Side-chain substitutions in an antibody Fv against a Dictyostelium bromodomain

A methionine on one of the target's helices lay where loops from both antibody chains met, with aromatic side chains gathered around it. The target was the bromodomain of the bromodomain and WD repeat-containing protein DDB_G0285837 from Dictyostelium discoideum. All structures and binding effects described here were computed rather than measured.

Target sequence: EKIENLKKEMKEFLENDEITDIYSEPVDLKLYPLYIRFVPHPMDISTIIKRLESSYYRSLDAIYFDAKLIMIDAYVYNKPNTMVAKNSKLVFHRISDILKEA

Starting Fv: VH: QITLKESGPTLVKPTQTLTLTCTFSGFEKKKKYIFESWIRQPPGKALEWLASIYSSKSEYYNPSLKSRLTVTKDTSKNQVVLTMTNMDPVDTATYYCARFNFYSIFYWGQGTLVTVSS VL: DIQMTQSPSSLSTSVGDRVTITCRASQDMRFWVAWYQQKPGKAPKLLIYDGEVRMSGVASRFSGSGSGTDFTFTISSLQPEDVATYFCQQRYDEPITFGQGTKLEIK

Folding the sequences together gives this model.
Amino acid sequence: EKIENLKKEMKEFLENDEITDIYSEPVDLKLYPLYIRFVPHPMDISTIIKRLESSYYRSLDAIYFDAKLIMIDAYVYNKPNTMVAKNSKLVFHRISDILKEA
Amino acid sequence: QITLKESGPTLVKPTQTLTLTCTFSGFEKKKKYIFESWIRQPPGKALEWLASIYSSKSEYYNPSLKSRLTVTKDTSKNQVVLTMTNMDPVDTATYYCARFNFYSIFYWGQGTLVTVSS
Amino acid sequence: DIQMTQSPSSLSTSVGDRVTITCRASQDMRFWVAWYQQKPGKAPKLLIYDGEVRMSGVASRFSGSGSGTDFTFTISSLQPEDVATYFCQQRYDEPITFGQGTKLEIK
């Protein structure tokens, strides 16, 4: 089924591609207590995968918006030309490609 | 428990290419937010960031030095290598490798003094 | 590039005194400043990041404050082991840049 293929592709991306490391898990708010002040809607790859596993999503567009949120949050918290912000754009585009093939 | 150690020549002649290797151990899992960086400090002067590498394909360089620098990463050897071409006496400095995460927390190596002289 | 200008360049004071070091950025950086301690012949040690967040294991006498372009690092009661050079670092924009440092000595 297409949802099972998306889960597989997302897990493979998370496990095998180094660009995911920053965005693989939620930001640790104990370490970065000011983060939530700037980013009220945190998102990361593991959360998207958990949502896929629990049938949270009603459409591909909903998945796409969560993936885009990873990039949006990074650009909100960091200046656009920083390596962290640029890396988030690569992550978003890779996830977008995975969704397009589904 | 994370350790970083710089290795390479301590004396280099002007115009030569410097190659430094950072070997790290106690490394965190892939999912940690870790960049490997090279930073130098001329005697008595401010630290200067040279280059960072996030993955084998994501290299970032100080624009003022970009034409002279190459950074590569070999994850199988736990090594990051810096190459700096056309060395000059003004490049005499202690060279540090460092790891920082997404939010500016640094782990530093002990540093290696590189002297550039005839 | 964001310039980080520290003051004073050096400071000599007594054990128990309050020490204040400032760092001024050439442009607004919100609160993205870090403060380091460096003893002679040693690598820098991160004390404070993101303006005011103290690293685990760092004594409570060390603190940071400020936002925008003006940032302050404070030692509330100087101890003998605090003799070092202190410097700020911005991580808001690339290239990441460092202040020139403040050499702290005890009279």

Binder residues are marked VH or VL, and unmarked residues belong to the target. Numbering is sequential along each chain and follows no antibody scheme. In the starting model, VH covered that methionine, Met83, along with Ile22, while VL lay against Phe38, Tyr77 and Lys79. Each mutant was compared with the parent sequence, meaning the best design up to that point.

Mutant 1. VL D50I, in CDR-L2, gave a looser predicted hold on the target than the parent sequence had. The aspartate had only grazed Tyr32, Leu34 and Tyr77. With isoleucine the complex could not be modelled reliably, so there were no new contacts to explain the loss. The aspartate stayed.

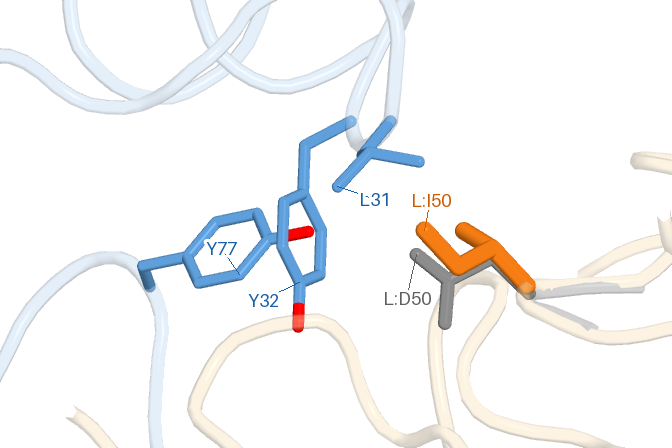
VL D50I near Leu31, Tyr32 and Tyr77, with the old side chain in gray, the new one in orange and target residues in blue. Only one of the repeated predictions is pictured each time, with dashes for its possible hydrogen bonds; the text follows the consensus of the predictions, so the two can differ.

Mutant 2. Computationally, the binder carrying VH S58Q and VL Y92W bound more favorably than the parent sequence. In CDR-L3, tyrosine had rested on Lys79, whereas the broader tryptophan ring covered Asn78 too. The CDR-H2 glutamine, like the serine before it, only skimmed the target. VL Arg30 gained a hydrogen bond to the Tyr77 backbone, and VL Arg91 lost one to Asn78. The added packing may have helped, although this mutant could not separate the two substitutions. Both were carried forward.

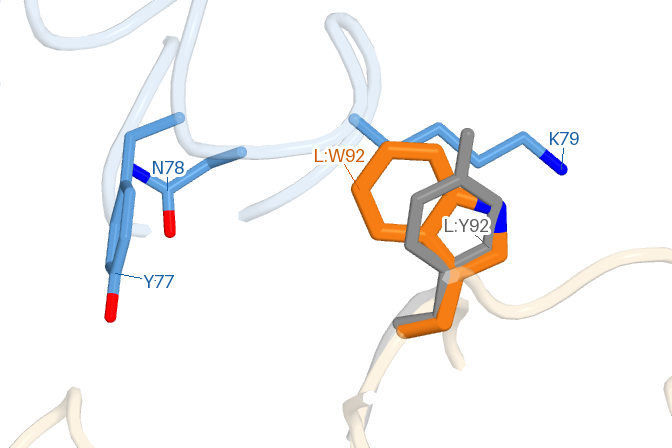
VL Y92W beside target residues Tyr77, Asn78 and Lys79.

Mutant 3. When VH Y54F was introduced, predicted binding stayed about the same. This CDR-H2 tyrosine had hydrogen-bonded to the backbone of Glu18 and Ile19 while lying against Ile19, Ile22 and Asn87. Phenylalanine gave up those bonds but extended the packing to Glu18 and Asp21, which may have compensated. The tyrosine was retained.

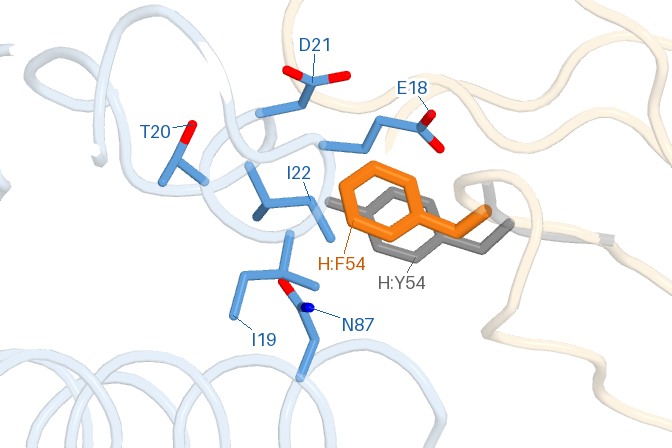
VH Y54F among target residues Glu18, Ile19, Asp21, Ile22 and Asn87.

Mutant 4. For VH Q58L, the modelled interface bound no differently from that of the parent sequence. Glutamine had brushed Ile19, Asn87 and Leu90, and leucine settled against Leu90. Pairing two leucines is chemically reasonable, but this contact was apparently too peripheral to matter, and the glutamine remained.

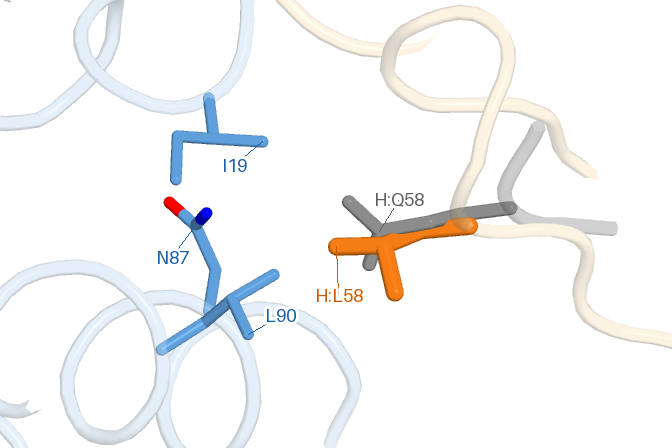
VH Q58L with target residues Ile19, Asn87 and Leu90.

Mutant 5. Under VH Y103F and VL D50Y, the interface was predicted to become weaker. In CDR-H3, phenylalanine kept the tyrosine's contacts with Tyr32 and Tyr77 but lost Val27. The new VL tyrosine leaned on the same two target rings and hydrogen-bonded to Tyr77, while VL Trp32 lost its contact with Phe38. An extra ring may have crowded its neighbors, but either substitution could have been responsible. Neither was kept.

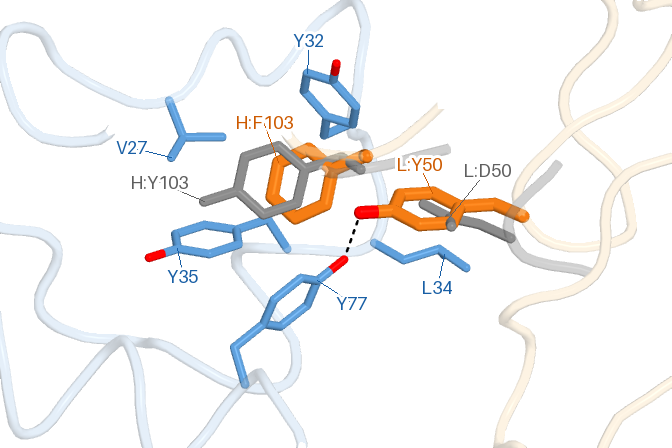
VH Y103F and VL D50Y around target residues Val27, Tyr32, Leu34, Tyr35 and Tyr77.

Mutant 6. Judged against the parent sequence, the mutant with VH F102M and VL F31I had a firmer predicted hold. The CDR-H3 phenylalanine had lain against Ile22 and Val84, and the flexible methionine reached Tyr32 and Tyr77 instead. In CDR-L1, isoleucine kept Phe38 but released Leu34, which VL Val53 picked up. VL Asp50 gained a hydrogen bond to Tyr77 and VL Arg91 gained one to its backbone, while VL Arg30 lost its own bond there and its contact with Phe38. The gain may have come from this wider repacking around Tyr77. Both substitutions entered the parent sequence.

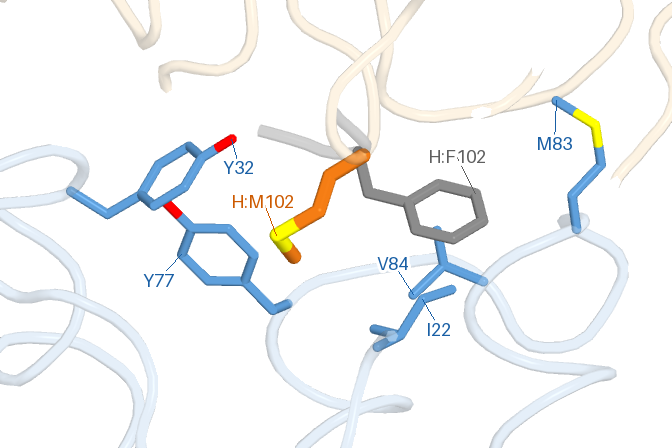
VH F102M amid target residues Ile22, Tyr32, Tyr77, Met83 and Val84.

Mutant 7. In the calculations, the binder carrying VH N101S bound comparably to the parent sequence. The CDR-H3 asparagine had hydrogen-bonded to Tyr32 through its own backbone, and serine also bonded to Tyr32. Either small polar residue seemed adequate, and the asparagine was left in place.

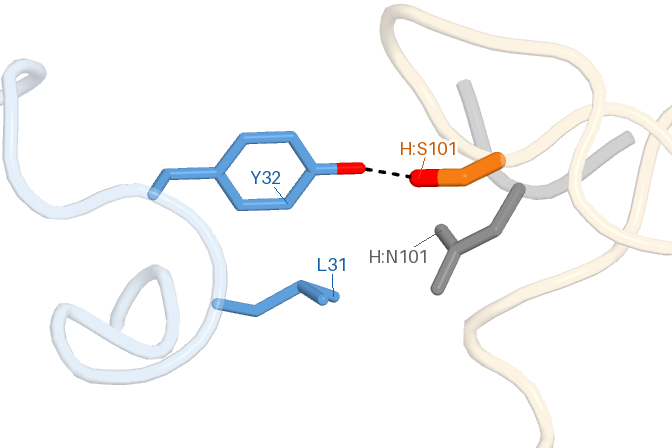
VH N101S next to target residues Leu31 and Tyr32.

Mutant 8. When VH S55H and VL W92D were introduced together, predicted binding weakened greatly. The CDR-H2 serine had touched and hydrogen-bonded to Glu18, whereas histidine bonded to Asp21. The VL aspartate formed a salt bridge with Lys79 but gave up the tryptophan's packing against Tyr77 and Asn78. Although some contacts appeared elsewhere, VH Phe35 came away from Ile22 and Val84, and VH Ser52 from Met83. The new polar bonds apparently could not replace the packing lost on both chains. The pair was discarded, with each one's share of the damage unknown.

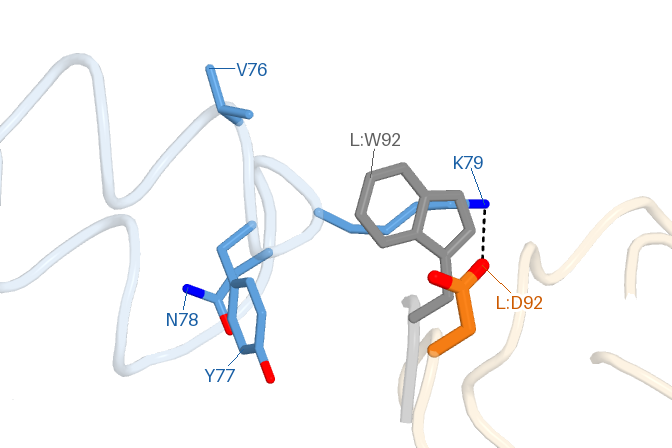
VL W92D alongside target residues Val76, Tyr77, Asn78 and Lys79.

Mutant 9. With VH Y103R and VH F106D, both in CDR-H3, the computed interface bound about as well as before. The tyrosine had contacted Val84 in the parent sequence, while arginine lay along Tyr77 and hydrogen-bonded to its backbone. Aspartate abandoned the phenylalanine's contact with Leu31, and VL Asp50 and VL Arg91 lost their interactions with Tyr77. The new arginine may have stood in for them. Neither substitution was adopted.

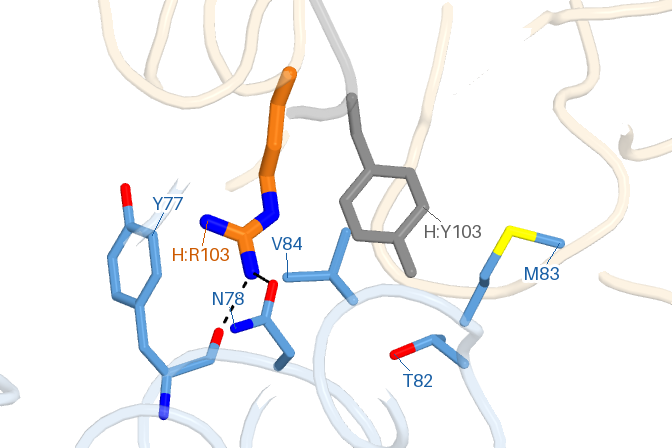
VH Y103R with target residues Tyr77, Asn78, Thr82, Met83 and Val84.

Mutant 10. Under VL R91N and VL I96L, both in CDR-L3, the modelled interface became much weaker. Arginine had packed against Tyr77 and hydrogen-bonded to its backbone and to Asn78, while isoleucine had scarcely reached Met83. Neither replacement made a lasting contact, and VL Trp92 slipped off Tyr77. Asparagine was probably too short to do the arginine's work, although the leucine may also have contributed. Both were dropped.

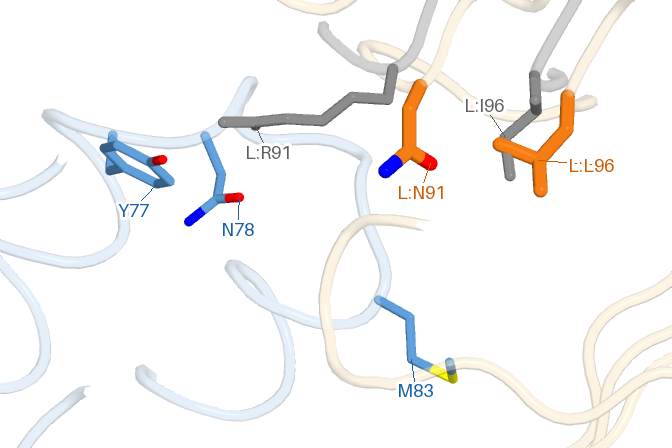
VL R91N and VL I96L near target residues Tyr77, Asn78 and Met83.

Mutant 11. Against the parent sequence, the predicted hold of VH Y33F was neither firmer nor looser. The CDR-H1 tyrosine had rested on Ile22, and phenylalanine found no stable partner. That contact therefore seemed to contribute little. The parent sequence was unchanged.

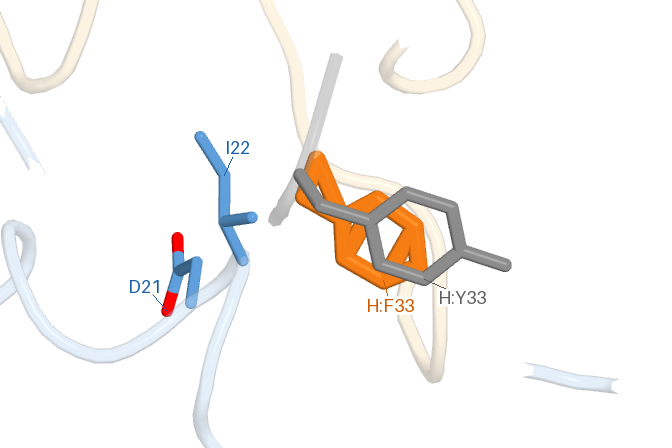
VH Y33F beside target residues Asp21 and Ile22.

Mutant 12. Computationally, the binder carrying VL E52I bound much like the parent sequence. Glutamate and isoleucine both lay against Leu34 from CDR-L2. The glutamate's methylene groups perhaps already supplied what nonpolar contact was useful there, and the substitution was not kept.

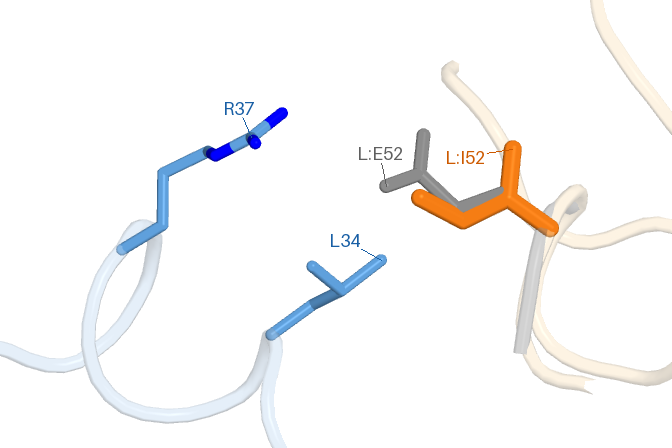
VL E52I with target residues Leu34 and Arg37.

Mutant 13. Introducing VL W92Q weakened predicted binding. Tryptophan had spanned Tyr77, Asn78 and Lys79, but glutamine reached only Lys79. VL Arg91 also lost its contacts with Tyr77 and VL Asp93 its salt bridge with Lys79, though VL Glu94 gained one with Lys86. This single substitution suggested that the broad ring both covered this stretch of the target and steadied its CDR-L3 neighbors. The tryptophan stayed.

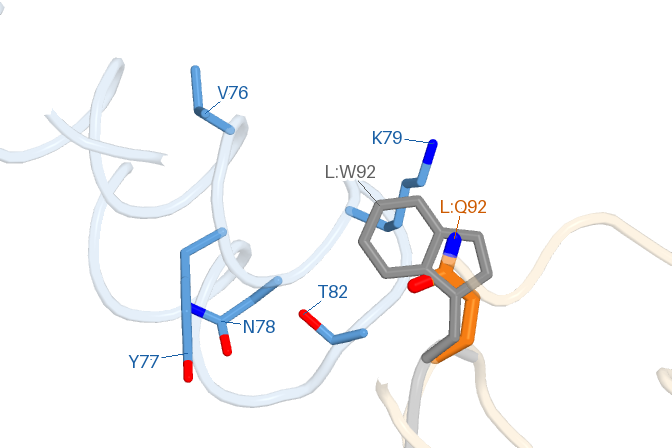
VL W92Q near target residues Val76, Tyr77, Asn78, Lys79 and Thr82.

Mutant 14. For VL I31Y, the interface was predicted to bind no differently. Tyrosine kept the isoleucine's contact with Phe38, added Leu34 and hydrogen-bonded to Arg37. VL Arg30 and VL Trp32 gained contacts too, but VL Glu52 and VL Val53 lost Leu34, and VL Asp50 lost its bond to Tyr77. The larger ring seemed mainly to redistribute contacts, and the isoleucine was retained.

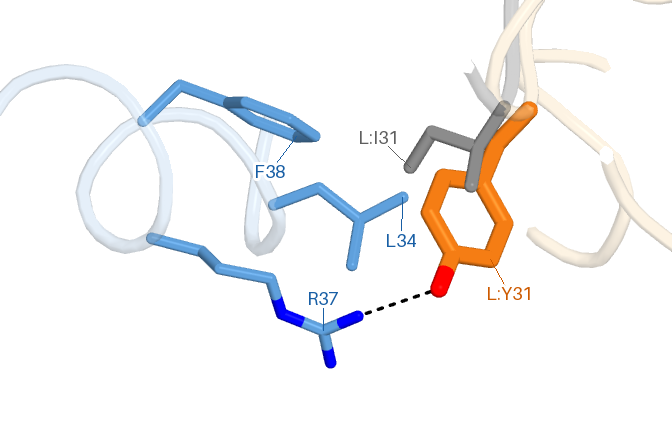
VL I31Y among target residues Leu34, Arg37 and Phe38.

Mutant 15. Under VL E52V, the computed interface became neither stronger nor weaker. The shorter valine only grazed Leu34, against which glutamate had packed. Together with the isoleucine mutant, this implied that neither charge nor close packing mattered much here. The glutamate remained.

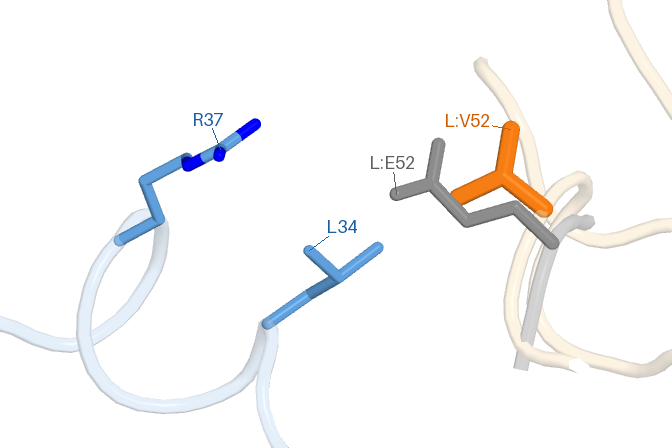
VL E52V next to target residues Leu34 and Arg37.

Mutant 16. Compared with the parent sequence, VL D50G had a looser predicted hold. Glycine lost the aspartate's hydrogen bond to Tyr77 and hardly reached Leu34. VL Val53 also left Leu34, and VL Arg91 left Tyr77. Other mutants had lost the aspartate's bond without penalty, so that bond alone did not explain the result. Since the mutants with isoleucine or tyrosine here also fared worse, a small polar side chain may have fitted best among the neighbors. The aspartate was kept.

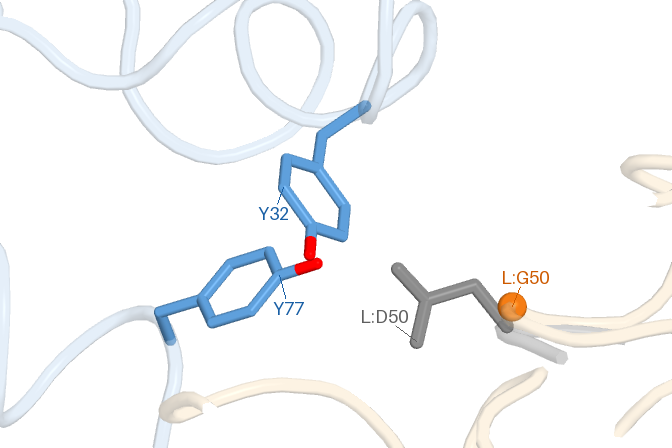
VL D50G beside target residues Tyr32 and Tyr77.

Mutant 17. In the calculations, the binder carrying VH Y60A bound more favorably than the parent sequence. Alanine still touched Met83 from CDR-H2, as tyrosine had. VH Tyr54 now reached Met83 too, VH Met102 met Val27, and the backbone of VH Tyr103 hydrogen-bonded to Tyr32. VL Asp50 lost its bond to Tyr77, and VL Arg91 lost its side-chain bond to Asn78. Removing the bulky ring may have let the VH loops settle more closely onto the target. The substitution was carried forward.

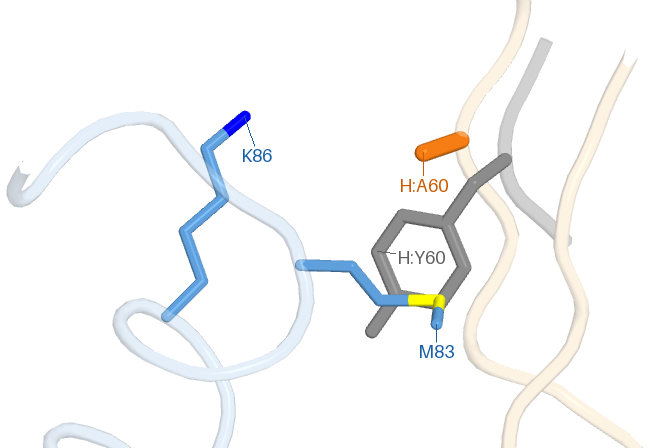
VH Y60A with target residues Met83 and Lys86.

Mutant 17 was the best design overall and was predicted to bind far better than the starting Fv, with a confidently modelled interface. It combined VH S58Q, Y60A and F102M with VL F31I and Y92W.

Final Fv: VH: QITLKESGPTLVKPTQTLTLTCTFSGFEKKKKYIFESWIRQPPGKALEWLASIYSSKQEAYNPSLKSRLTVTKDTSKNQVVLTMTNMDPVDTATYYCARFNMYSIFYWGQGTLVTVSS VL: DIQMTQSPSSLSTSVGDRVTITCRASQDMRIWVAWYQQKPGKAPKLLIYDGEVRMSGVASRFSGSGSGTDFTFTISSLQPEDVATYFCQQRWDEPITFGQGTKLEIK

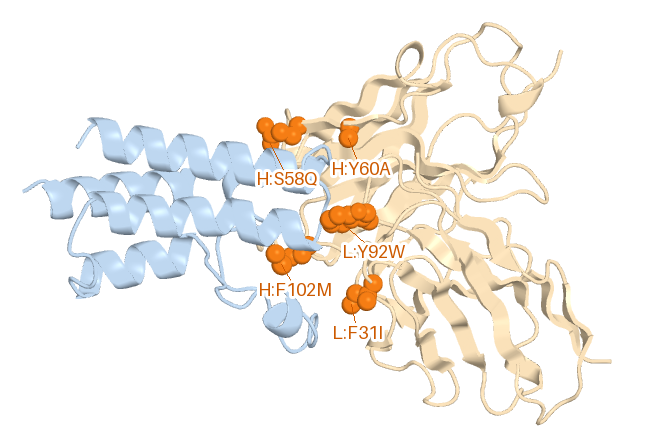
The whole final complex, with the target in pale blue, the binder in pale orange and the side chains that differ from the start as orange spheres.

Along Val76 to Lys79, the predictions favored broad packing supported by polar bonds. The clearest preference was for tryptophan at VL 92, flanked by a long arginine at VL 91 and by VL Asp93 paired with Lys79. Aspartate was preferred at VL 50. Around Met83 and Ile22, the favored arrangement had a small residue at VH 60 alongside the rings of VH Phe35, which was never varied, and VH Tyr54, where phenylalanine served equally well. A flexible methionine at VH 102 near Tyr32 and an isoleucine at VL 31 against Phe38 were favored as a pair, although tyrosine also served at VL 31. The single substitutions at VH 33, 58 and 101 and at VL 52 made little difference.

The predictions argued against smaller polar residues at VL 92, against glycine or bulky hydrophobic residues at VL 50, and probably against shortening VL Arg91. They did not reward a new hydrogen bond or salt bridge that came at the cost of existing packing.